# An antibody interface on a Paenibacillus acyl carrier protein

The target was an acyl carrier protein from Paenibacillus, possibly a single domain of it. The site was a largely helical surface whose hydrophobic side chains were bordered by acidic ones.

Target sequence: MLLMDVKKELGEVLSNGLASTQIQEELHDDTSLLRDIGLDSVQLIELVVAIEQRFGVAVFDDDLSPDLFDKYDRLCNYILNKVNAR

Starting antibody Fv: VH: EVQLEESGGGLVTPGGSLRLSCAASGYTSFLYIMSWVRQTPEKRLEWVAFITDVGDTKSYPDTVKGRFTISRDDAKNTLYLQMSSLQSEDTAMYYCTRFAKRDGQYWGRGTTLTVSS VL: QAVVTQESALTTSPGETVTLTCRSSTGIDLERALVNWVQEKPDHLFTGLIGATNNRRAGVPVRFSGSLIGGKAALTITGAQTEDEAIYFCALFYSSLYVFGGGTKLTVL

All structures and outcomes were model predictions, untested by experiment. Numbering is sequential along each chain, and three-letter residue names without a chain label belong to the target. Each trial began from the best design so far, called the template.

## Heavy-chain CDR1 and CDR3

The first trial changed heavy-chain phenylalanine 30 to leucine, heavy-chain arginine 102 to lysine and light-chain leucine 34 to threonine. The phenylalanine had rested against the target's Leu44, Leu64, Ser65, Pro66 and Phe69, the arginine had formed a salt bridge with Glu52, and the leucine had grazed Ile45 and Val49. Predicted affinity fell sharply below the template's. The variant could not be placed reliably, leaving the cause unresolved.

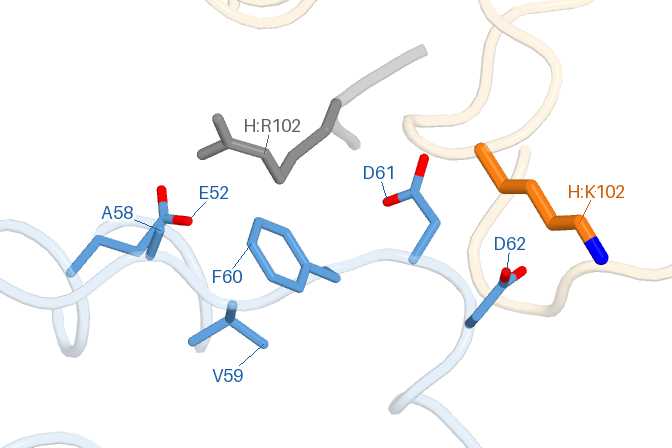
Heavy-chain arginine 102 to lysine, overlaid on the template's pose near Glu52 and Asp61, with the old side chain gray, the new orange and target residues blue. These views use one predicted model apiece and draw its polar contacts as dashes; only those that persist from model to model count as bonds in the text.

The second trial changed heavy-chain phenylalanine 30 to methionine and heavy-chain arginine 102, which also touched Phe60 and Asp61, to valine. Applied to the template, the pair disfavored modelled binding. Methionine lost Leu44 and Phe69, while valine gave up the Glu52 salt bridge and a backbone hydrogen bond to Asp61. Either reduced packing or the missing charge could have been responsible.

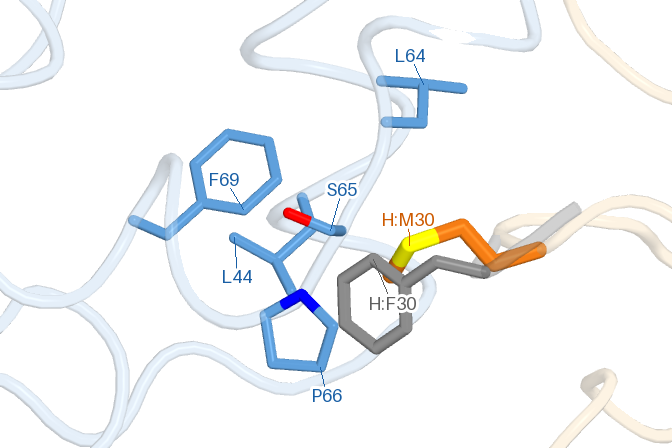
Heavy-chain phenylalanine 30 to methionine, beside Leu64, Pro66 and Phe69.

The third trial changed heavy-chain leucine 31 to threonine and heavy-chain isoleucine 33 to methionine. Both original residues had touched Ile45, and the leucine also met Ser41, Leu44, Leu64 and Phe69. Relative to the template, computed binding deteriorated greatly. Methionine retained Ile45, but the smaller, polar threonine only brushed the patch. Lost hydrophobic contact may have contributed, as may a poorly fitting methionine.

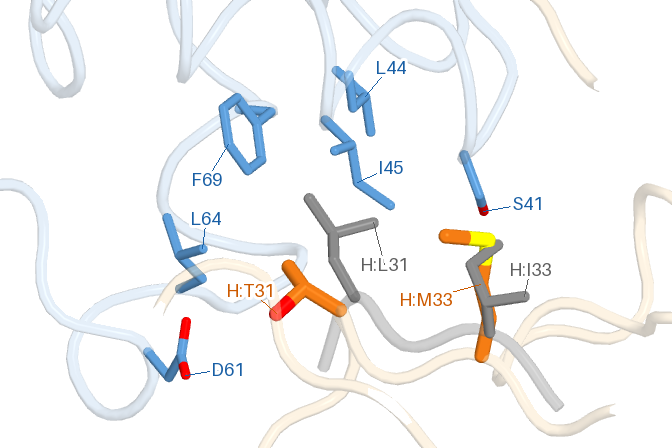
Heavy-chain leucine 31 to threonine and isoleucine 33 to methionine, near Leu44, Ile45 and Phe69.

The fourth trial changed heavy-chain phenylalanine 30, on the patch around Pro66, to tyrosine and heavy-chain arginine 102, a partner of Glu52, to isoleucine. Given these changes, the antibody was expected to bind worse. Tyrosine kept most of the ring's contacts, whereas isoleucine lay against Val59, Phe60 and Asp61 without a salt bridge. Nonpolar packing may have been a poor substitute for charge pairing.

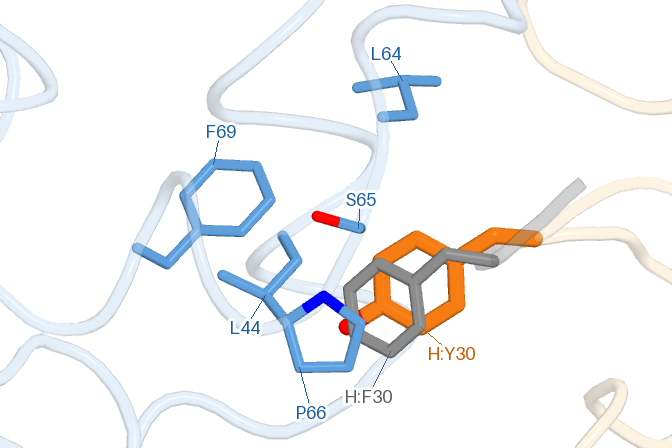
Heavy-chain phenylalanine 30 to tyrosine, beside Leu64, Pro66 and Phe69.

## Heavy-chain CDR2 and the acidic border

The fifth trial changed heavy-chain threonine 52, which touched Ser41, to serine and heavy-chain aspartate 103, whose backbone bonded to the like-charged Asp61, to lysine. The combination seemed unfavorable to binding in the model. Lysine gained a salt bridge with Asp62, but serine nearly lost Ser41. The new charge pair evidently did not suffice, perhaps because threonine's methyl group had supported local packing.

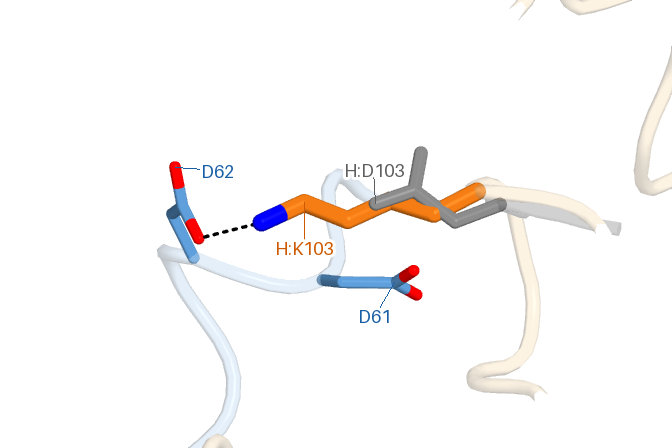
Heavy-chain aspartate 103 to lysine, near Asp61 and Asp62.

The sixth trial changed heavy-chain aspartate 56 to glutamine, light-chain arginine 32 to isoleucine and light-chain leucine 34 to glycine. The aspartate had hydrogen-bonded to Ser41, and both light-chain residues had skimmed Val49. Predicted affinity decreased. Neither glutamine nor glycine held the target, although the backbones of heavy-chain Asp53 and heavy-chain Val54 took over bonding to Ser41. The cost may therefore have arisen in the light chain.

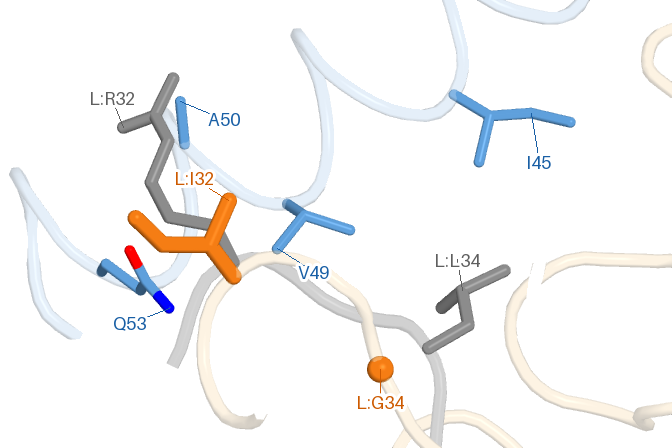
Light-chain arginine 32 to isoleucine and leucine 34 to glycine, near Ile45, Val49 and Gln53.

The seventh trial changed heavy-chain isoleucine 33, on Ile45, to methionine, heavy-chain lysine 101 to alanine and light-chain tyrosine 94, which grazed Glu46, to lysine. The original lysine had touched Val48, Val49 and Asp61 and paired with Glu52. Together, the changes disfavored modelled binding. Methionine kept Ile45 and the new lysine paired with Glu46, but alanine retained only Val48. The added salt bridge probably could not repay the contacts lost around Glu52.

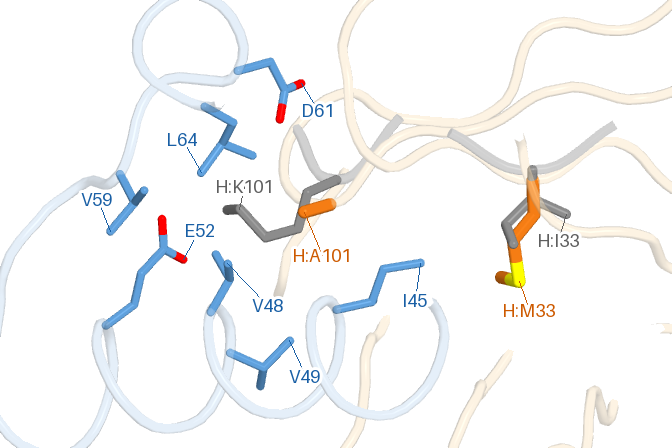
Heavy-chain lysine 101 to alanine and isoleucine 33 to methionine, near Ile45, Val48 and Glu52.

The eighth trial changed heavy-chain aspartate 56, hydrogen-bonded to Ser41, to proline and light-chain serine 95, whose backbone bonded to Glu46, to arginine. Computed binding improved, and the variant became the template. Arginine formed a salt bridge with Glu46 and touched Ala19. Proline made no lasting contact, but heavy-chain Asp53 and heavy-chain Val54 now bonded to Ser41. Charge pairing, a resettled loop or both could explain the gain.

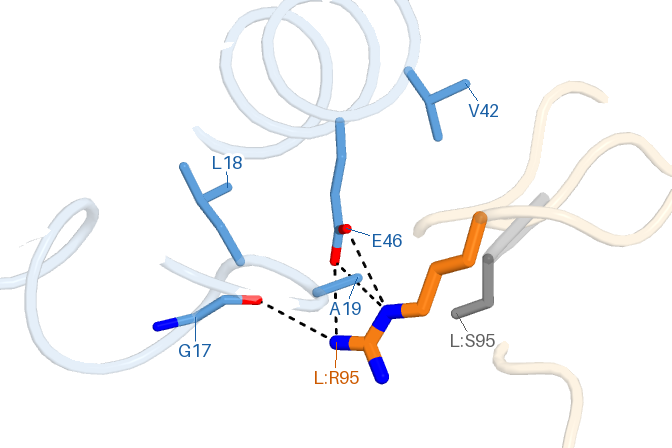
Light-chain serine 95 to arginine, near Ala19 and Glu46.

The ninth trial changed heavy-chain proline 56, which lacked a target partner, to glycine and heavy-chain lysine 101, then engaging Val48, Glu52 and Val59, to arginine. The antibody was expected to bind about as well as the template, which was retained. Glycine stayed out of contact, while arginine added Ile45 and a salt bridge with Asp61. Polar contacts lost elsewhere may have offset these additions.

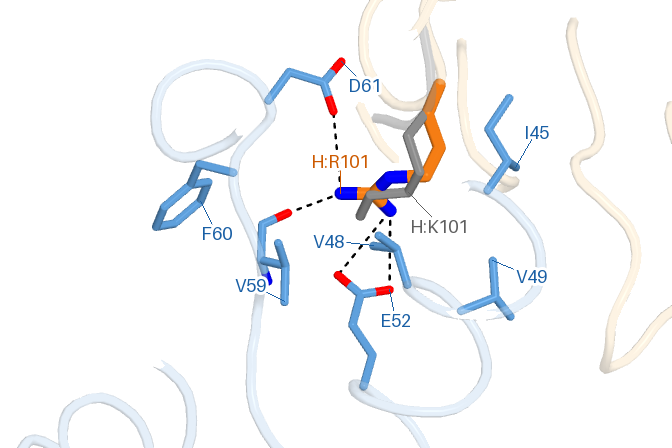
Heavy-chain lysine 101 to arginine, near Ile45, Glu52 and Asp61.

## The surface around Val42 and its periphery

The tenth trial changed heavy-chain leucine 31, then against Ser41, Leu44, Ile45 and Phe69, to threonine and light-chain serine 96, which brushed Val42, to threonine. The pair seemed inconsequential for predicted binding and was not kept. The heavy-chain threonine held only Leu44, which heavy-chain Phe30 now also reached, and the light-chain threonine made no stable contact. The third trial's penalty thus probably depended on its methionine or on the older template.

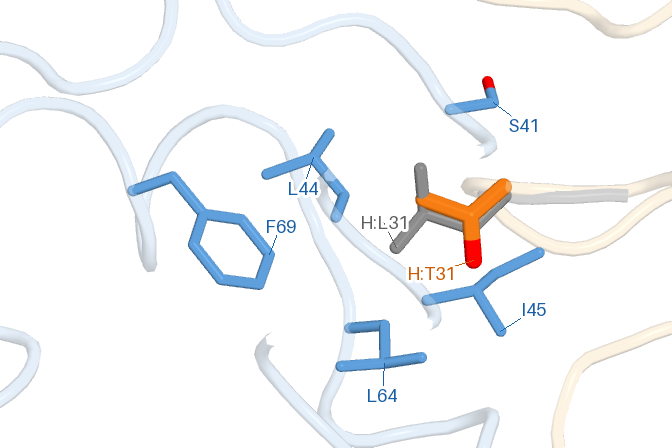
Heavy-chain leucine 31 to threonine, near Leu44, Ile45 and Phe69.

The eleventh trial changed heavy-chain serine 29, by then without a steady partner, to proline and light-chain serine 96, at the edge of Val42, to asparagine. Predicted affinity increased, and both changes entered the template. Neither new residue engaged the target, so contacts did not explain the result. Proline restricts the backbone and might have steadied its loop.

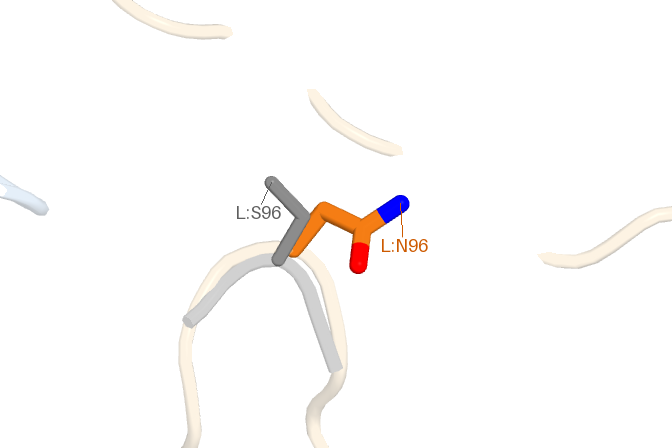
Light-chain serine 96 to asparagine, with no target residue close enough to be drawn.

The twelfth trial changed heavy-chain tyrosine 27 to aspartate and heavy-chain phenylalanine 50 to leucine. These rings had only grazed Asp62 and Val42, respectively. Applied to the template, the changes strongly disfavored modelled binding. Both contacts disappeared, and heavy-chain Thr57 left Val42. Such modest losses suggested other causes, perhaps that the rings supported the loops or that the acidic target repelled the aspartate.

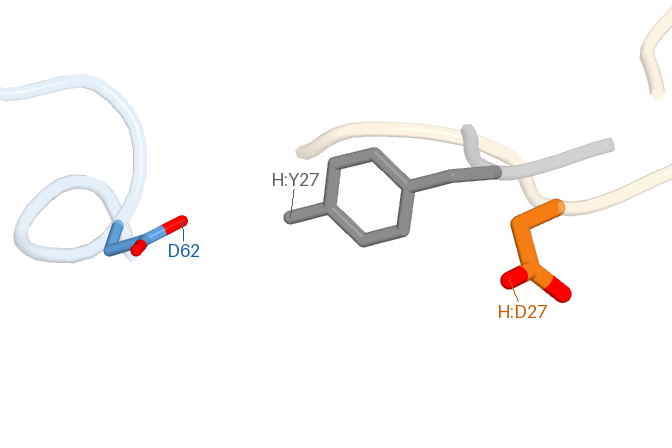
Heavy-chain tyrosine 27 to aspartate, near Asp62.

The thirteenth trial changed heavy-chain valine 54 to phenylalanine, light-chain arginine 32 to serine and light-chain arginine 95 to serine. The valine had fitted against Asp40 and Ser41, and both arginines had paired with Glu46. Computed binding deteriorated greatly. Phenylalanine reached the target's Leu34 but lost the backbone-to-backbone bond with Ser41, and neither serine could replace a salt bridge. Both added bulk and lost charge were plausible causes.

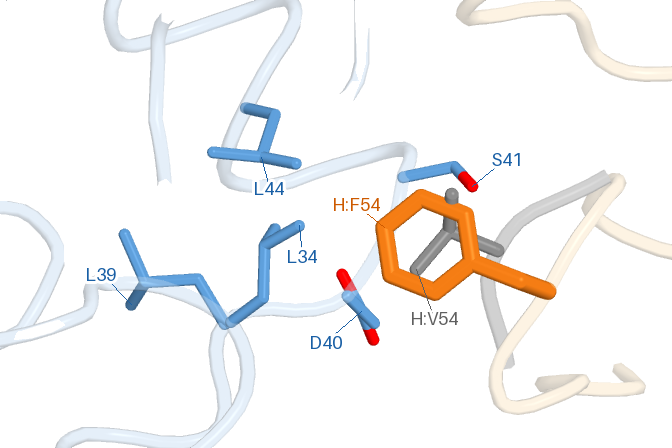
Heavy-chain valine 54 to phenylalanine, near the target's Leu34, Asp40 and Ser41.

The fourteenth trial changed heavy-chain isoleucine 33, on Ile45, to valine, light-chain arginine 32, paired with Glu46, to serine and light-chain phenylalanine 93, which skimmed Val42 and Ile45, to isoleucine. The antibody was expected to bind much as before, and the template stood. Isoleucine settled against Val42, while valine and serine made only glancing contacts. Light-chain Arg32 thus appeared dispensable here, possibly because light-chain Arg95 remained.

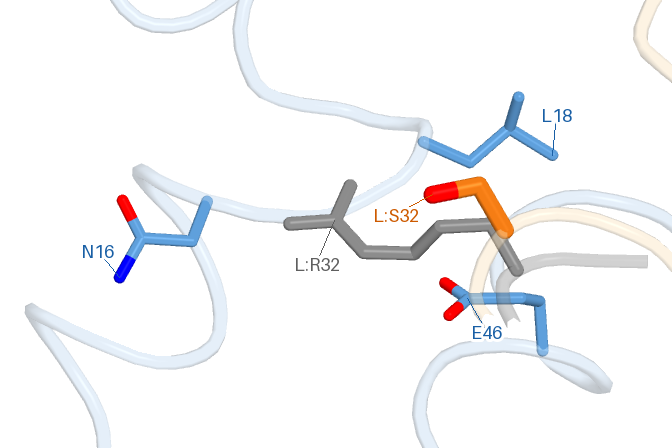
Light-chain arginine 32 to serine, near Asn16, Leu18 and Glu46, with the template overlaid on the new pose.

## Heavy-chain CDR3 between Glu52 and Asp61

The fifteenth trial changed heavy-chain methionine 34 to aspartate, heavy-chain lysine 101 to arginine and light-chain phenylalanine 93 to isoleucine. The methionine had lacked a target partner, the lysine had engaged Val48, Glu52 and Val59, and the phenylalanine had skimmed Val42 and Ile45. The set seemed favorable to binding in the model and became the template. Arginine added Ile45 and an Asp61 salt bridge, and isoleucine met Val42. Both had appeared in neutral trials, so the gain may have required their combination, the newer template or an indirect effect of the noncontacting aspartate.

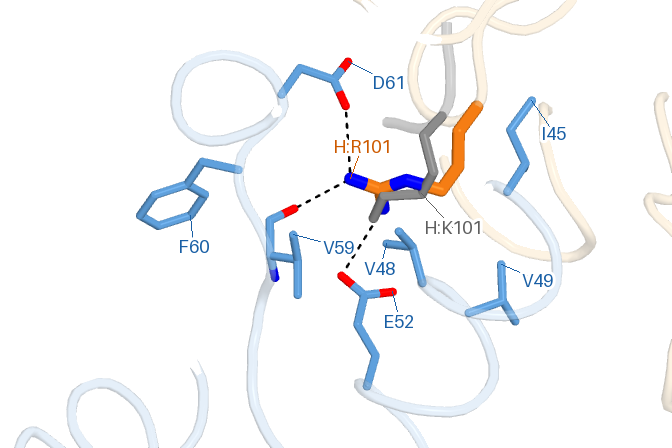
Heavy-chain lysine 101 to arginine, among Ile45, Val48, Glu52 and Asp61.

The sixteenth trial changed heavy-chain leucine 31 to arginine, heavy-chain aspartate 53 to tryptophan and heavy-chain arginine 102 to phenylalanine. The originals had, respectively, covered the patch around Leu44, bonded to Ser41 and paired with Glu52. Predicted affinity dropped steeply, and no dependable complex emerged. Charge on a hydrophobic patch, crowding near Ser41 and a lost salt bridge were all possible reasons.

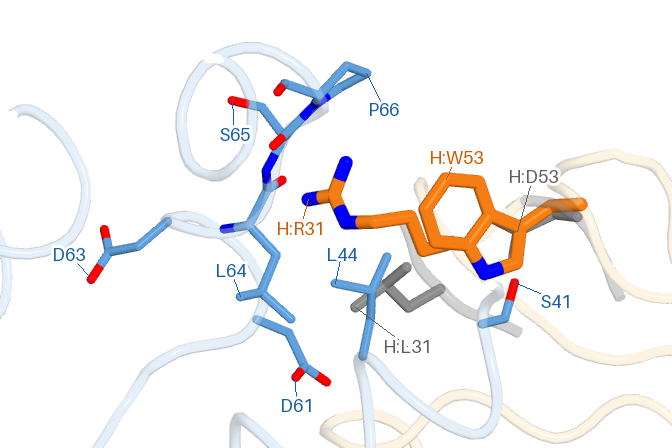
Heavy-chain leucine 31 to arginine and aspartate 53 to tryptophan, overlaid on the template's pose near Ser41, Leu44 and Leu64.

The seventeenth trial changed heavy-chain arginine 101 to tryptophan, heavy-chain arginine 102 to leucine and light-chain arginine 32 to histidine. Both heavy-chain arginines had engaged Glu52 and the Val59 backbone, while the light-chain arginine had bonded to the Asn16 backbone. The changes disfavored modelled binding. Tryptophan packed broadly, leucine touched Phe60 and Asp61, and histidine met Glu46, but this packing probably could not replace the salt bridges and hydrogen bonds.

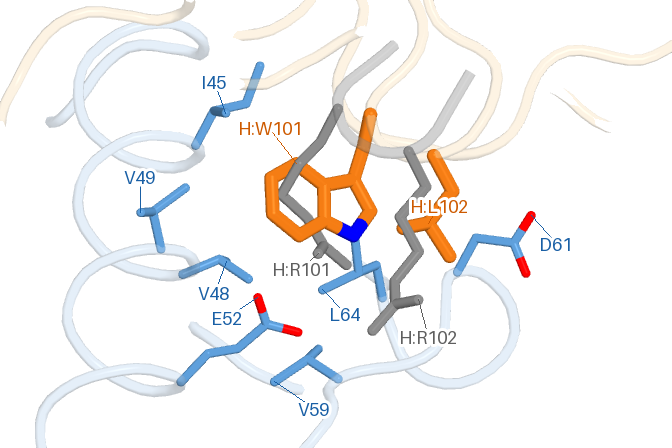
Heavy-chain arginine 101 to tryptophan and arginine 102 to leucine, near Val48, Glu52 and Asp61.

The eighteenth trial changed heavy-chain arginine 101, which bridged Glu52 and Asp61, to glycine and light-chain arginine 32, bonded to Asn16, to lysine. Relative to the template, computed binding deteriorated. Lysine preserved the Asn16 bond, whereas glycine only brushed Ile45 and Asp61, making the missing heavy-chain side chain the likelier cause.

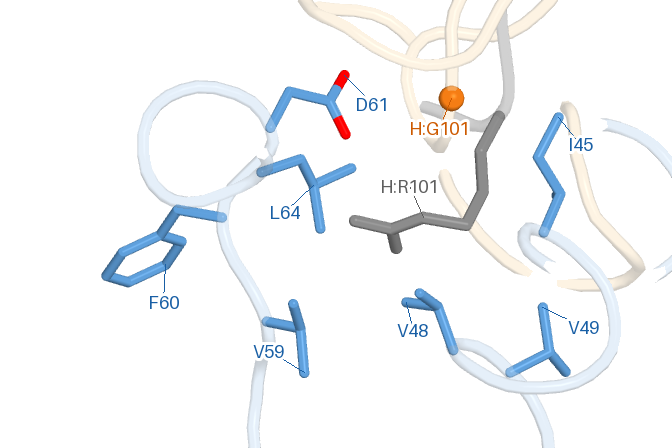
Heavy-chain arginine 101 to glycine, near Ile45, Val48 and Asp61.

## The interface as a whole

The best design came from the fifteenth trial and was predicted to bind far better than the start, with a confidently modelled interface. Its heavy-chain changes were serine 29 to proline, methionine 34 to aspartate, aspartate 56 to proline and lysine 101 to arginine. Its light-chain changes were phenylalanine 93 to isoleucine, serine 95 to arginine and serine 96 to asparagine.

Final design: VH: EVQLEESGGGLVTPGGSLRLSCAASGYTPFLYIDSWVRQTPEKRLEWVAFITDVGPTKSYPDTVKGRFTISRDDAKNTLYLQMSSLQSEDTAMYYCTRFARRDGQYWGRGTTLTVSS VL: QAVVTQESALTTSPGETVTLTCRSSTGIDLERALVNWVQEKPDHLFTGLIGATNNRRAGVPVRFSGSLIGGKAALTITGAQTEDEAIYFCALIYRNLYVFGGGTKLTVL

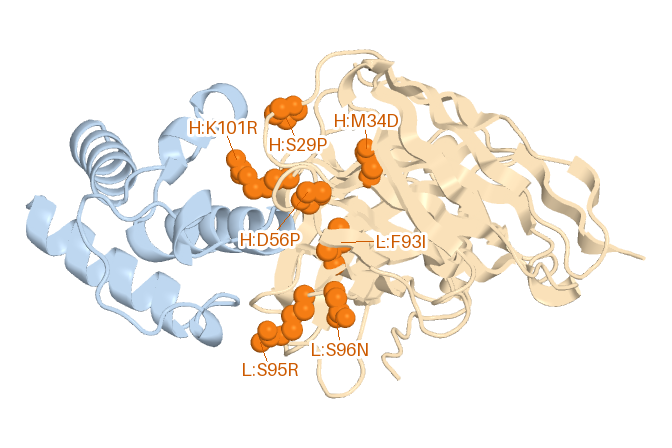
The final complex, with the target pale blue, the antibody pale orange and side chains that differ from the start as orange spheres.

Although no change was tested alone, the predictions favored hydrophobic packing flanked by positive charge. The packing came from an aromatic heavy-chain Phe30 against Pro66 and Phe69, and from aliphatic heavy-chain Leu31, heavy-chain Ile33 and light-chain Ile93 around Val42, Leu44 and Ile45, though heavy-chain position 31 once tolerated threonine. Heavy-chain Thr52, heavy-chain Asp53 and heavy-chain Val54 held Ser41 with compact side chains and backbone hydrogen bonds. Long, positive side chains were preferred at heavy-chain positions 101 and 102, facing Glu52 and Asp61. Arginine also appeared favorable at light-chain position 95, although its Glu46 salt bridge did not persist in the final model. The predictions disfavored variants that removed the positive charges of heavy-chain CDR3, placed bulky rings beside Ser41, or replaced the aromatics at heavy-chain positions 27 and 50 together.